# Design review: a helical minibinder for a bacterial HNH domain-containing protein

The surface under review, on a bacterial HNH domain-containing protein, spans several strands, a short helix and neighboring loops. It is largely hydrophobic, with tryptophans and aliphatic side chains bordered by arginine and lysine. An 82-residue minibinder covers it with its first and third helices. All structures here are computed, and every stated effect on binding comes from a calculation rather than an experiment.

Target sequence: MPIKPEYRFFYPIDWPQLSEQIRFVRAKGACEQCGRPHGRIVLHLGDGRWWDAGAGQWRDGRGRGLRVQPSAVEIAAVIRTTKVFLATAHRNHDTSVNGDANLAAWCQRCHILHDGPEHRRRRHESRRRRRAIGDLFQGPYAPSG

Starting binder sequence: MSKAIRKILKKILKKFLAAADGSPEDQAEFIEDFEAMLKQMEASGGASDDDIEALKSFLDLLRSLLRQAEEDLEALRRARHQ

In silico complex, binder last:
Amino acid sequence: MPIKPEYRFFYPIDWPQLSEQIRFVRAKGACEQCGRPHGRIVLHLGDGRWWDAGAGQWRDGRGRGLRVQPSAVEIAAVIRTTKVFLATAHRNHDTSVNGDANLAAWCQRCHILHDGPEHRRRRHESRRRRRAIGDLFQGPYAPSG
Amino acid sequence: MSKAIRKILKKILKKFLAAADGSPEDQAEFIEDFEAMLKQMEASGGASDDDIEALKSFLDLLRSLLRQAEEDLEALRRARHQ
Repeated sequence: MPIKPEYRFFYPIDWPQLSEQIRFVRAKGACEQCGRPHGRIVLHLGDGRWWDAGAGQWRDGRGRGLRVQPSAVEIAAVIRTTKVFLATAHRNHDTSVNGDANLAAWCQRCHILHDGPEHRRRRHESRRRRRAIGDLFQGPYAPSG
Repeated sequence: MSKAIRKILKKILKKFLAAADGSPEDQAEFIEDFEAMLKQMEASGGASDDDIEALKSFLDLLRSLLRQAEEDLEALRRARHQ
């Protein structure tokens, strides 16, 4: 069965076992997009930047080290914490395609960002309906704006 | 609990920034006091493991901020002395 890696997993492995293999064997417990470690508490700024305590440096939402560190003032304004959990996602959004190349181990943020265009399309449709009602309140000087 | 820890982190960082008007030694002393408090919290068992992990990660962040402040001050002193 060495023809294609994705077909190797399709037949012999339940989804729970496949997901665990992707998250903890292939990905070694780190988000494959940003590097956030499963099961750990990370400090972050809400925009994808996070403190990699193990490396002693800030990283962006793609796991790259920052050239310019966030200032202490900026950190004080927005610092947040989250506990990181990896989930296995389908890159093409097709749950019937379960080969290794189509699977990714992603933290909550990266999973949400990947699902966001699809989820945003559904929400955008609902918001477009609500926005049509409330357009008078969306100017740059609206109550919060 | 994580909402409470967020507020605590913001307070601690604001106090750390206020110490920056003094000296790097004042900020270093603040960090040592924070580390001692964190060890006491951990030994007492009153804080969750997640909160302790967040605070330990934050301690490392404060040390990084202090190193940056020390480097910036040294660069400024060198620029003034030519």

At the outset, binder helix 1 runs along the target's A72 to R80 stretch. Helix 3 crosses the target's I41, L43, W51 and W58, with binder D50 and E53 forming salt bridges to target K83 and R40. Each mutant is built on, and compared with, the current lead, initially the starting binder. All replacements are in the binder.

## 1. E53->A + L65->F

This pair is disfavored by the calculation. In helix 3, E53 pairs with target R40 and hydrogen-bonds to the backbone of I41, whereas alanine keeps no lasting contact. Farther along, F65 adds target I75 to the leucine's contact with A72, but binder L61 loses target L43. Losing the polar anchor is a plausible cost, although neither replacement is tested alone.

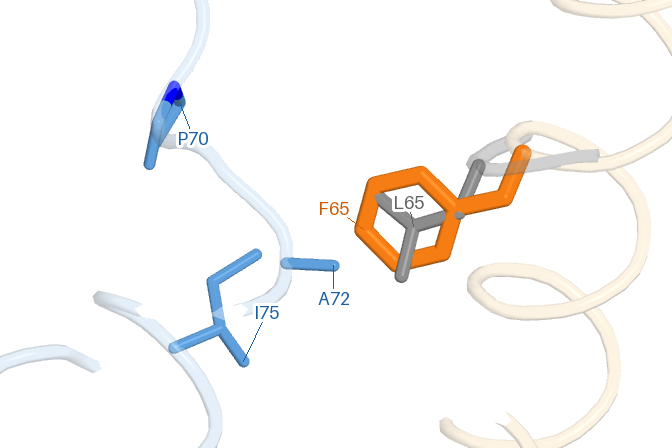
L65->F beside target P70, A72 and I75, with the old side chain in gray, the new one in orange and target residues in blue. Only one of the repeated predictions is pictured each time, with dashes for its possible hydrogen bonds; the discussion ignores those that don't recur across predictions.

## 2. L9->W + D50->W

The two tryptophans are expected to reduce affinity sharply. In helix 1, W9 extends the leucine's reach from target I79 to L43 and T81. In helix 3, W50 still meets target I41 and K83 but cannot form the aspartate's salt bridge. Binder R6 also leaves target R80, and binder K10 loses its hydrogen bond to the A77 backbone. The added bulk may displace helix 1, compounding the lost charge pair.

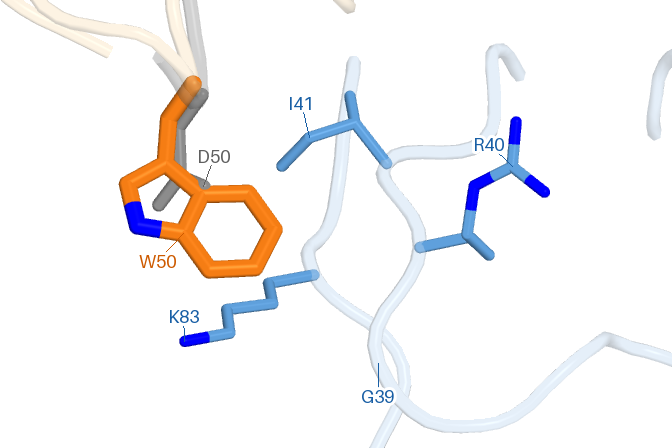
D50->W with target G39, R40, I41 and K83.

## 3. L17->A + S64->P

The calculation strongly disfavors this mutant and cannot place it reliably on the target. In the current lead, L17 of helix 1 covers target A72 and V73, while S64 of helix 3 rests against target W51. Alanine removes hydrophobic surface, and proline removes a backbone hydrogen-bond donor and tends to kink a helix. Either could contribute.

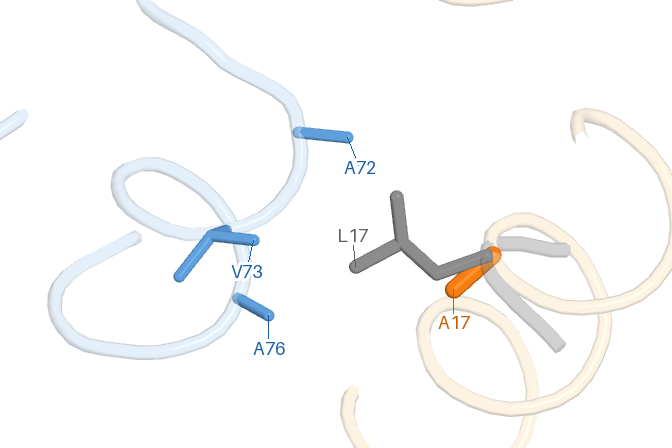
L17->A near target A72, V73 and A76.

## 4. E53->V + L65->F

Predicted affinity falls with this combination. V53 keeps a nonpolar contact with target I41 but gives up the glutamate's salt bridge to R40 and its backbone hydrogen bond. F65 spreads from target A72 to Q69 and I75, while binder L17 loses target V73 and binder L61 loses I75. Because this mutant and mutant 1 both remove E53 and add F65, the lost polar contacts cannot be separated from possible crowding by the ring.

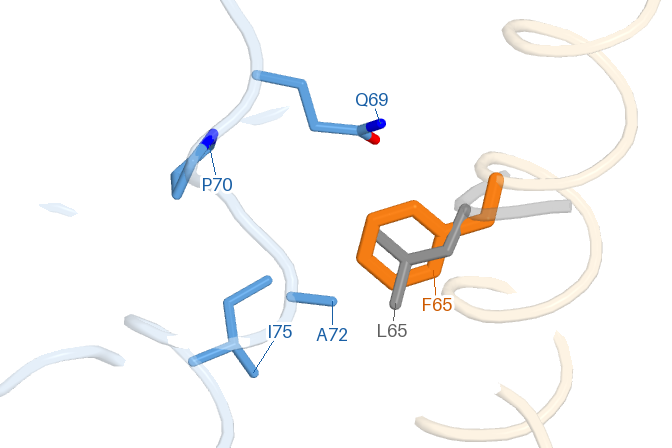
L65->F among target Q69, P70, A72 and I75.

## 5. L61->I

This replacement is favored by the calculation and becomes the current lead. Position 61, in helix 3, faces the hydrophobic cluster of target L43, W51 and W58. Isoleucine retains these partners and gives up the leucine's contact with I75, while binder D60 comes to rest against W51. The two side chains are the same size, so the benefit probably comes from shape: branching nearer the backbone may seat the helix better against the tryptophans.

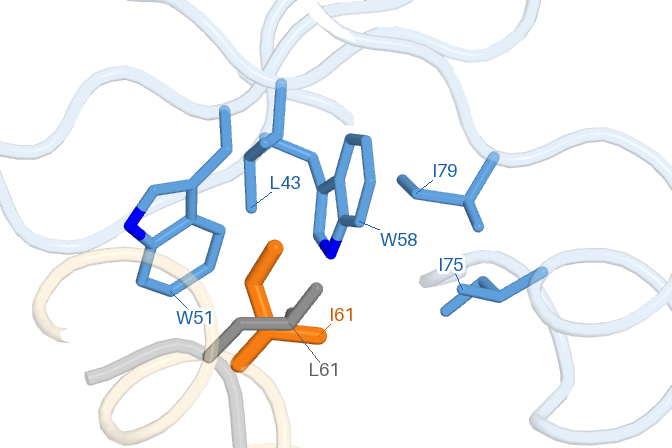
L61->I with target L43, W51, W58, I75 and I79.

## 6. I61->V

Expected affinity is essentially unchanged. Valine, one carbon shorter, still touches target W51 and W58 but no longer reaches L43, and the binder shifts on the surface. Both valine and isoleucine branch at the beta carbon, which suggests that this shape matters more here than length. The current lead keeps I61.

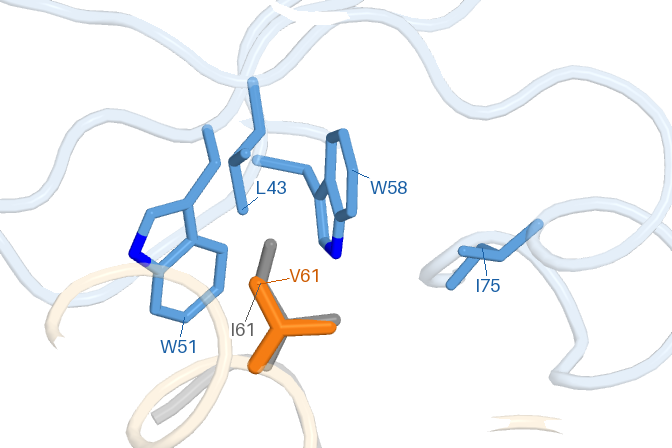
I61->V with target L43, W51, W58 and I75.

## 7. L13->E + D60->S

A large loss of affinity is predicted, and no dependable bound arrangement emerges. L13 of helix 1 lies on target I75 and A76, and D60 of helix 3 borders target W51. A glutamate at 13 would press a charge against nonpolar side chains, at the cost of shedding its water. That is the likelier problem, though the serine's share is unknown.

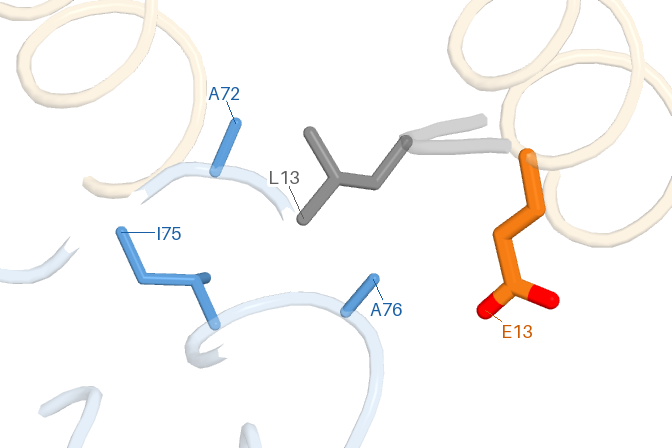
L13->E near target A72, I75 and A76, with the mutant overlaid on the earlier design's pose.

## 8. Q68->E

The calculation is indifferent to this replacement. Q68, in helix 3, only grazes target Q69, and glutamate turns that into a hydrogen bond. At the rim of an interface, such a bond may do little more than substitute for one with water. The mutant is not carried forward.

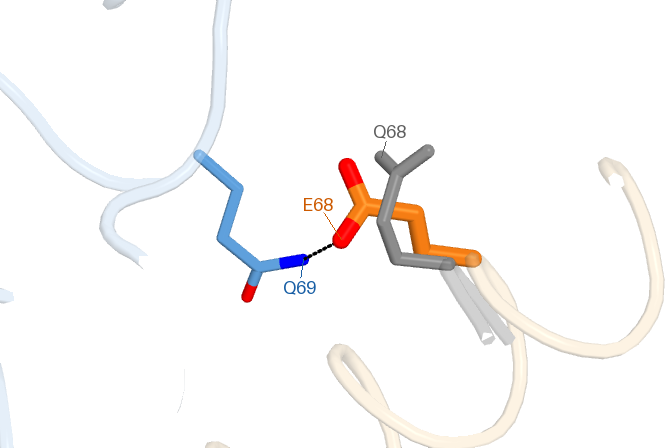
Q68->E next to target Q69.

## 9. S64->G

Glycine here is expected to reduce affinity. The serine leans on target W51, whereas G64 has no persistent partner. Glycine also makes a helix more flexible, so the cost may combine a lost contact with a looser helix 3. S64 stays.

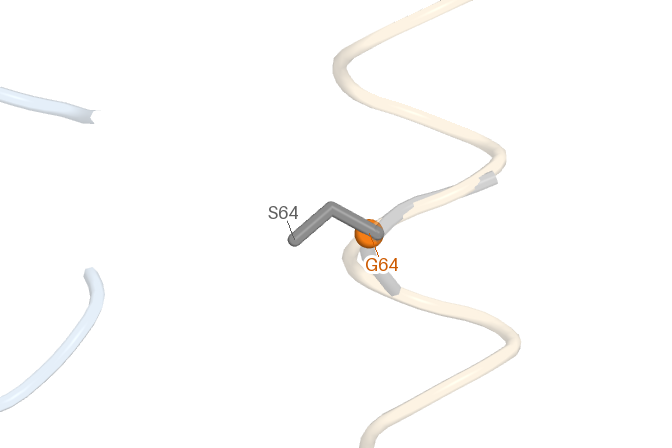
S64->G, with the old binder overlaid on the new pose and no target residue near enough to be drawn.

## 10. A54->I

Predicted binding stays about level. A54, in helix 3, only brushes target I41, L43 and T81. Isoleucine makes firmer contact with I41 and T81, and binder K10 gains target A76. However, binder D50 and E53 lose their side-chain packing against target K83 and R40, respectively. The gains and losses may cancel, and the current lead retains alanine.

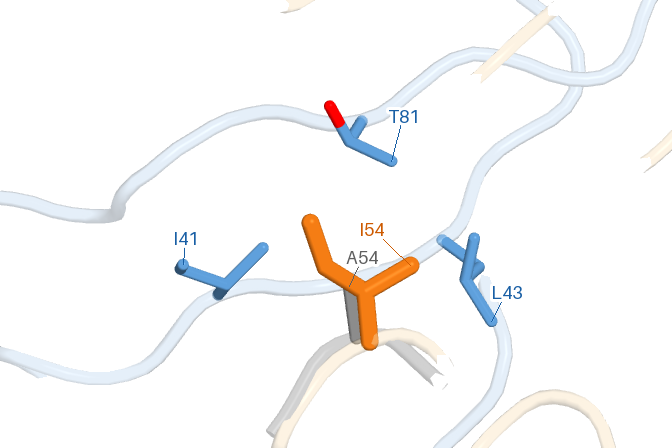
A54->I facing target I41, L43 and T81.

## 11. L17->G + S57->V

This pair is neither favored nor disfavored by the calculation, and is not kept. G17 abandons the leucine's contacts with target A72 and V73, while V57 in helix 3 meets target L43 as serine does. Either L17 contributes little or the more hydrophobic valine compensates. Since a mutant can do without this leucine, proline becomes the stronger suspect in mutant 3.

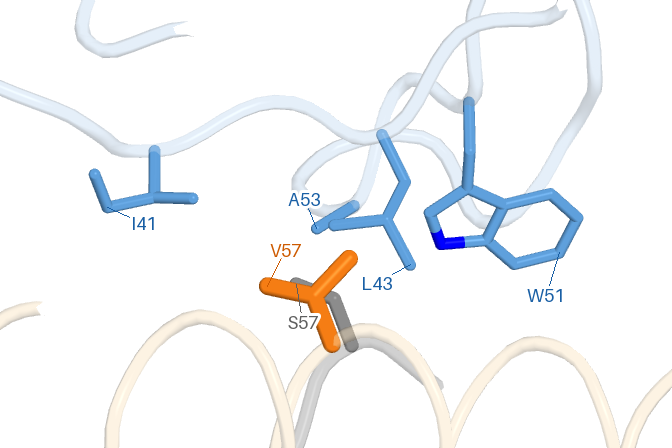
S57->V with target I41, L43, W51 and A53.

## 12. F58->Y

No appreciable change in affinity is expected. Both rings lie against target L43 from helix 3, and the added hydroxyl finds no hydrogen-bond partner on the target. The site appears to tolerate a polar tip on a mostly hydrophobic side chain. F58 remains in the current lead.

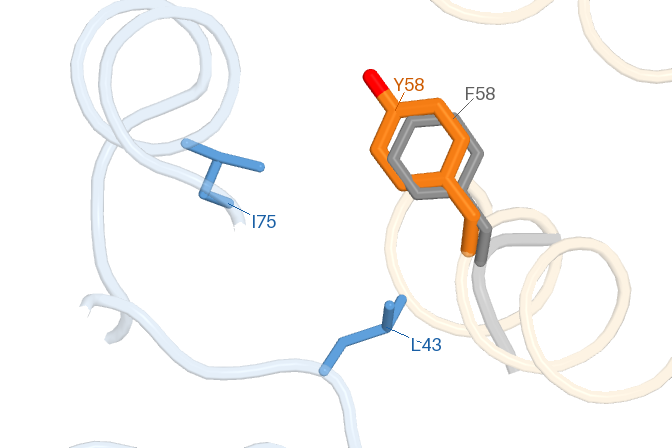
F58->Y beside target L43 and I75.

## 13. R6->N + L13->M

These helix 1 replacements are expected to enhance affinity, and both enter the current lead. R6 touches target I79 and R80, bringing two positive charges close together. Asparagine removes that repulsion, stays against R80 and hydrogen-bonds to both the backbone and side chain of target T81. The flexible M13 preserves the leucine's contacts with target I75 and A76 and adds A72. Nearby, binder L9 gains target L43 and binder K10 gains V78. Both replacements make chemical sense, but the credit cannot be divided.

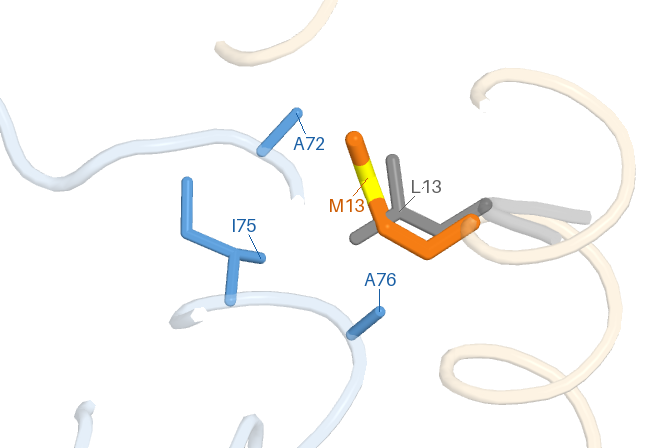
L13->M against target A72, I75 and A76.

## 14. D60->L

The calculation rates this mutant about equal to the current lead, so D60 is retained. Leucine rests on target W51 as aspartate does, while binder L65 loses touch with target Q69. Position 60 may be too exposed for extra hydrophobicity to pay. Its tolerance also points toward E13 as the main liability in mutant 7.

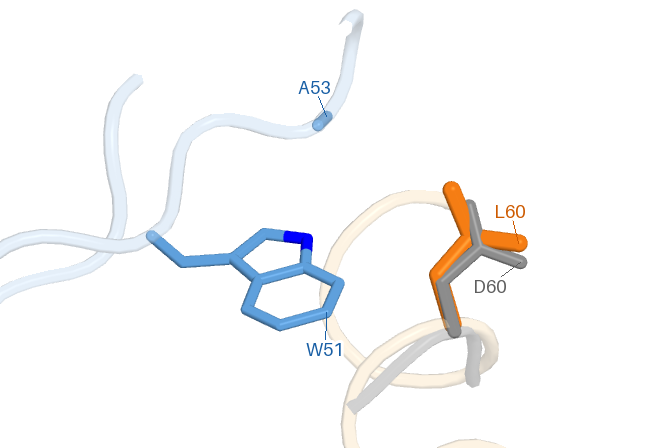
D60->L near target W51 and A53.

## 15. L9->I + F58->L

The calculation favors this mutant, which takes over as the current lead. In helix 1, position 9 trades the leucine's contact with target L43 for an isoleucine contact with I79. In helix 3, the smaller L58 maintains the phenylalanine's contact with L43. Binder F16 now reaches target A72, and binder L17 reaches A76. Together, the replacements may let helix 1 settle closer to the target's helix, though neither is tested alone.

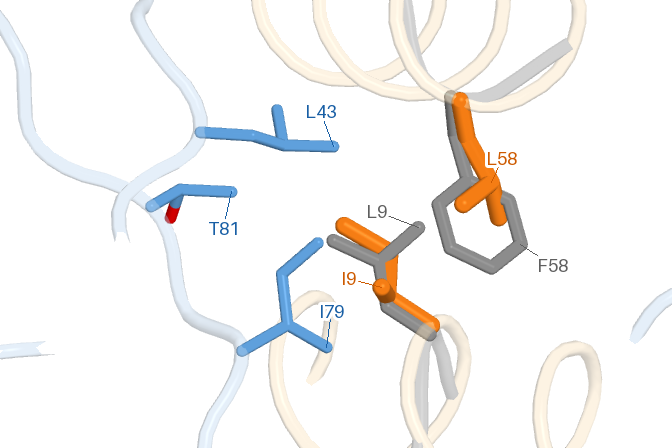
L9->I + F58->L with target L43, I79 and T81, the old binder overlaid on the new pose.

## 16. L58->D

Aspartate is heavily disfavored by the calculation, leaving the binder's placement uncertain. The leucine it replaces sits against target L43, where phenylalanine and tyrosine are also accommodated. A short, charged side chain probably suffers from burial there and may weaken the binder's own core. The current lead keeps L58.

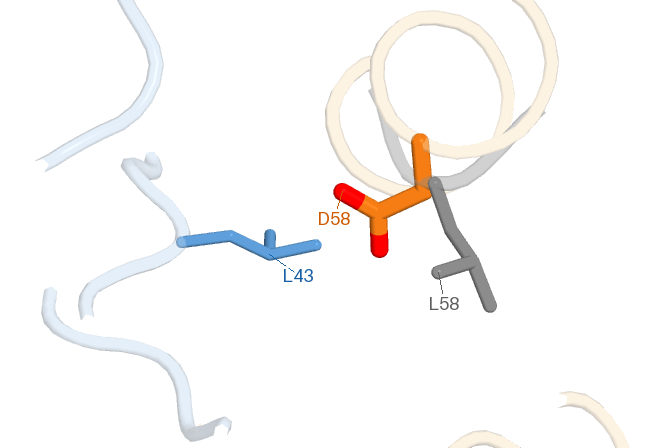
L58->D near target L43, with the mutant overlaid on the earlier design's pose.

## The final design

The best design is mutant 15, which carries R6->N + L9->I + L13->M + F58->L + L61->I. Its interface is modelled with confidence, and its predicted binding is far better than that of the starting binder.

Final binder sequence: MSKAINKIIKKIMKKFLAAADGSPEDQAEFIEDFEAMLKQMEASGGASDDDIEALKSLLDILRSLLRQAEEDLEALRRARHQ

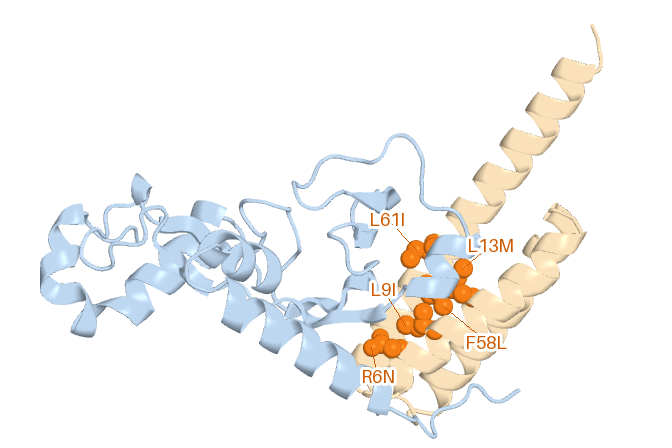
The final complex, with the target in pale blue, the binder in pale orange and side chains that differ from the start as orange spheres.

## What this target wants from a binder

The predictions favor a hydrophobic center built from medium-sized side chains. On binder helix 3, that means isoleucine or valine at 61, against target W51 and W58, and a largely nonpolar residue at 58, against L43. On helix 1, the favored combination puts isoleucine at 9 against target I79, methionine at 13 across A72, I75 and A76, and neutral asparagine at 6, hydrogen-bonding to T81 beside the positive R80.

At the edges, the predictions support keeping binder D50 and E53 opposite target K83 and R40, although each is removed only alongside a bulky replacement elsewhere. Binder S64 is also worth keeping: it touches target W51 and, in the final model, hydrogen-bonds to Q69. Extra hydrophobic bulk at binder positions 54 or 60, or an added hydrogen bond at 68, brings no predicted gain.

The clearest things to avoid are aspartate at binder position 58 and glycine at 64. Glutamate at 13, proline at 64, tryptophan at 9 or 50 and phenylalanine at 65 appear only in disfavored pairs, so the predictions warn against them with less certainty.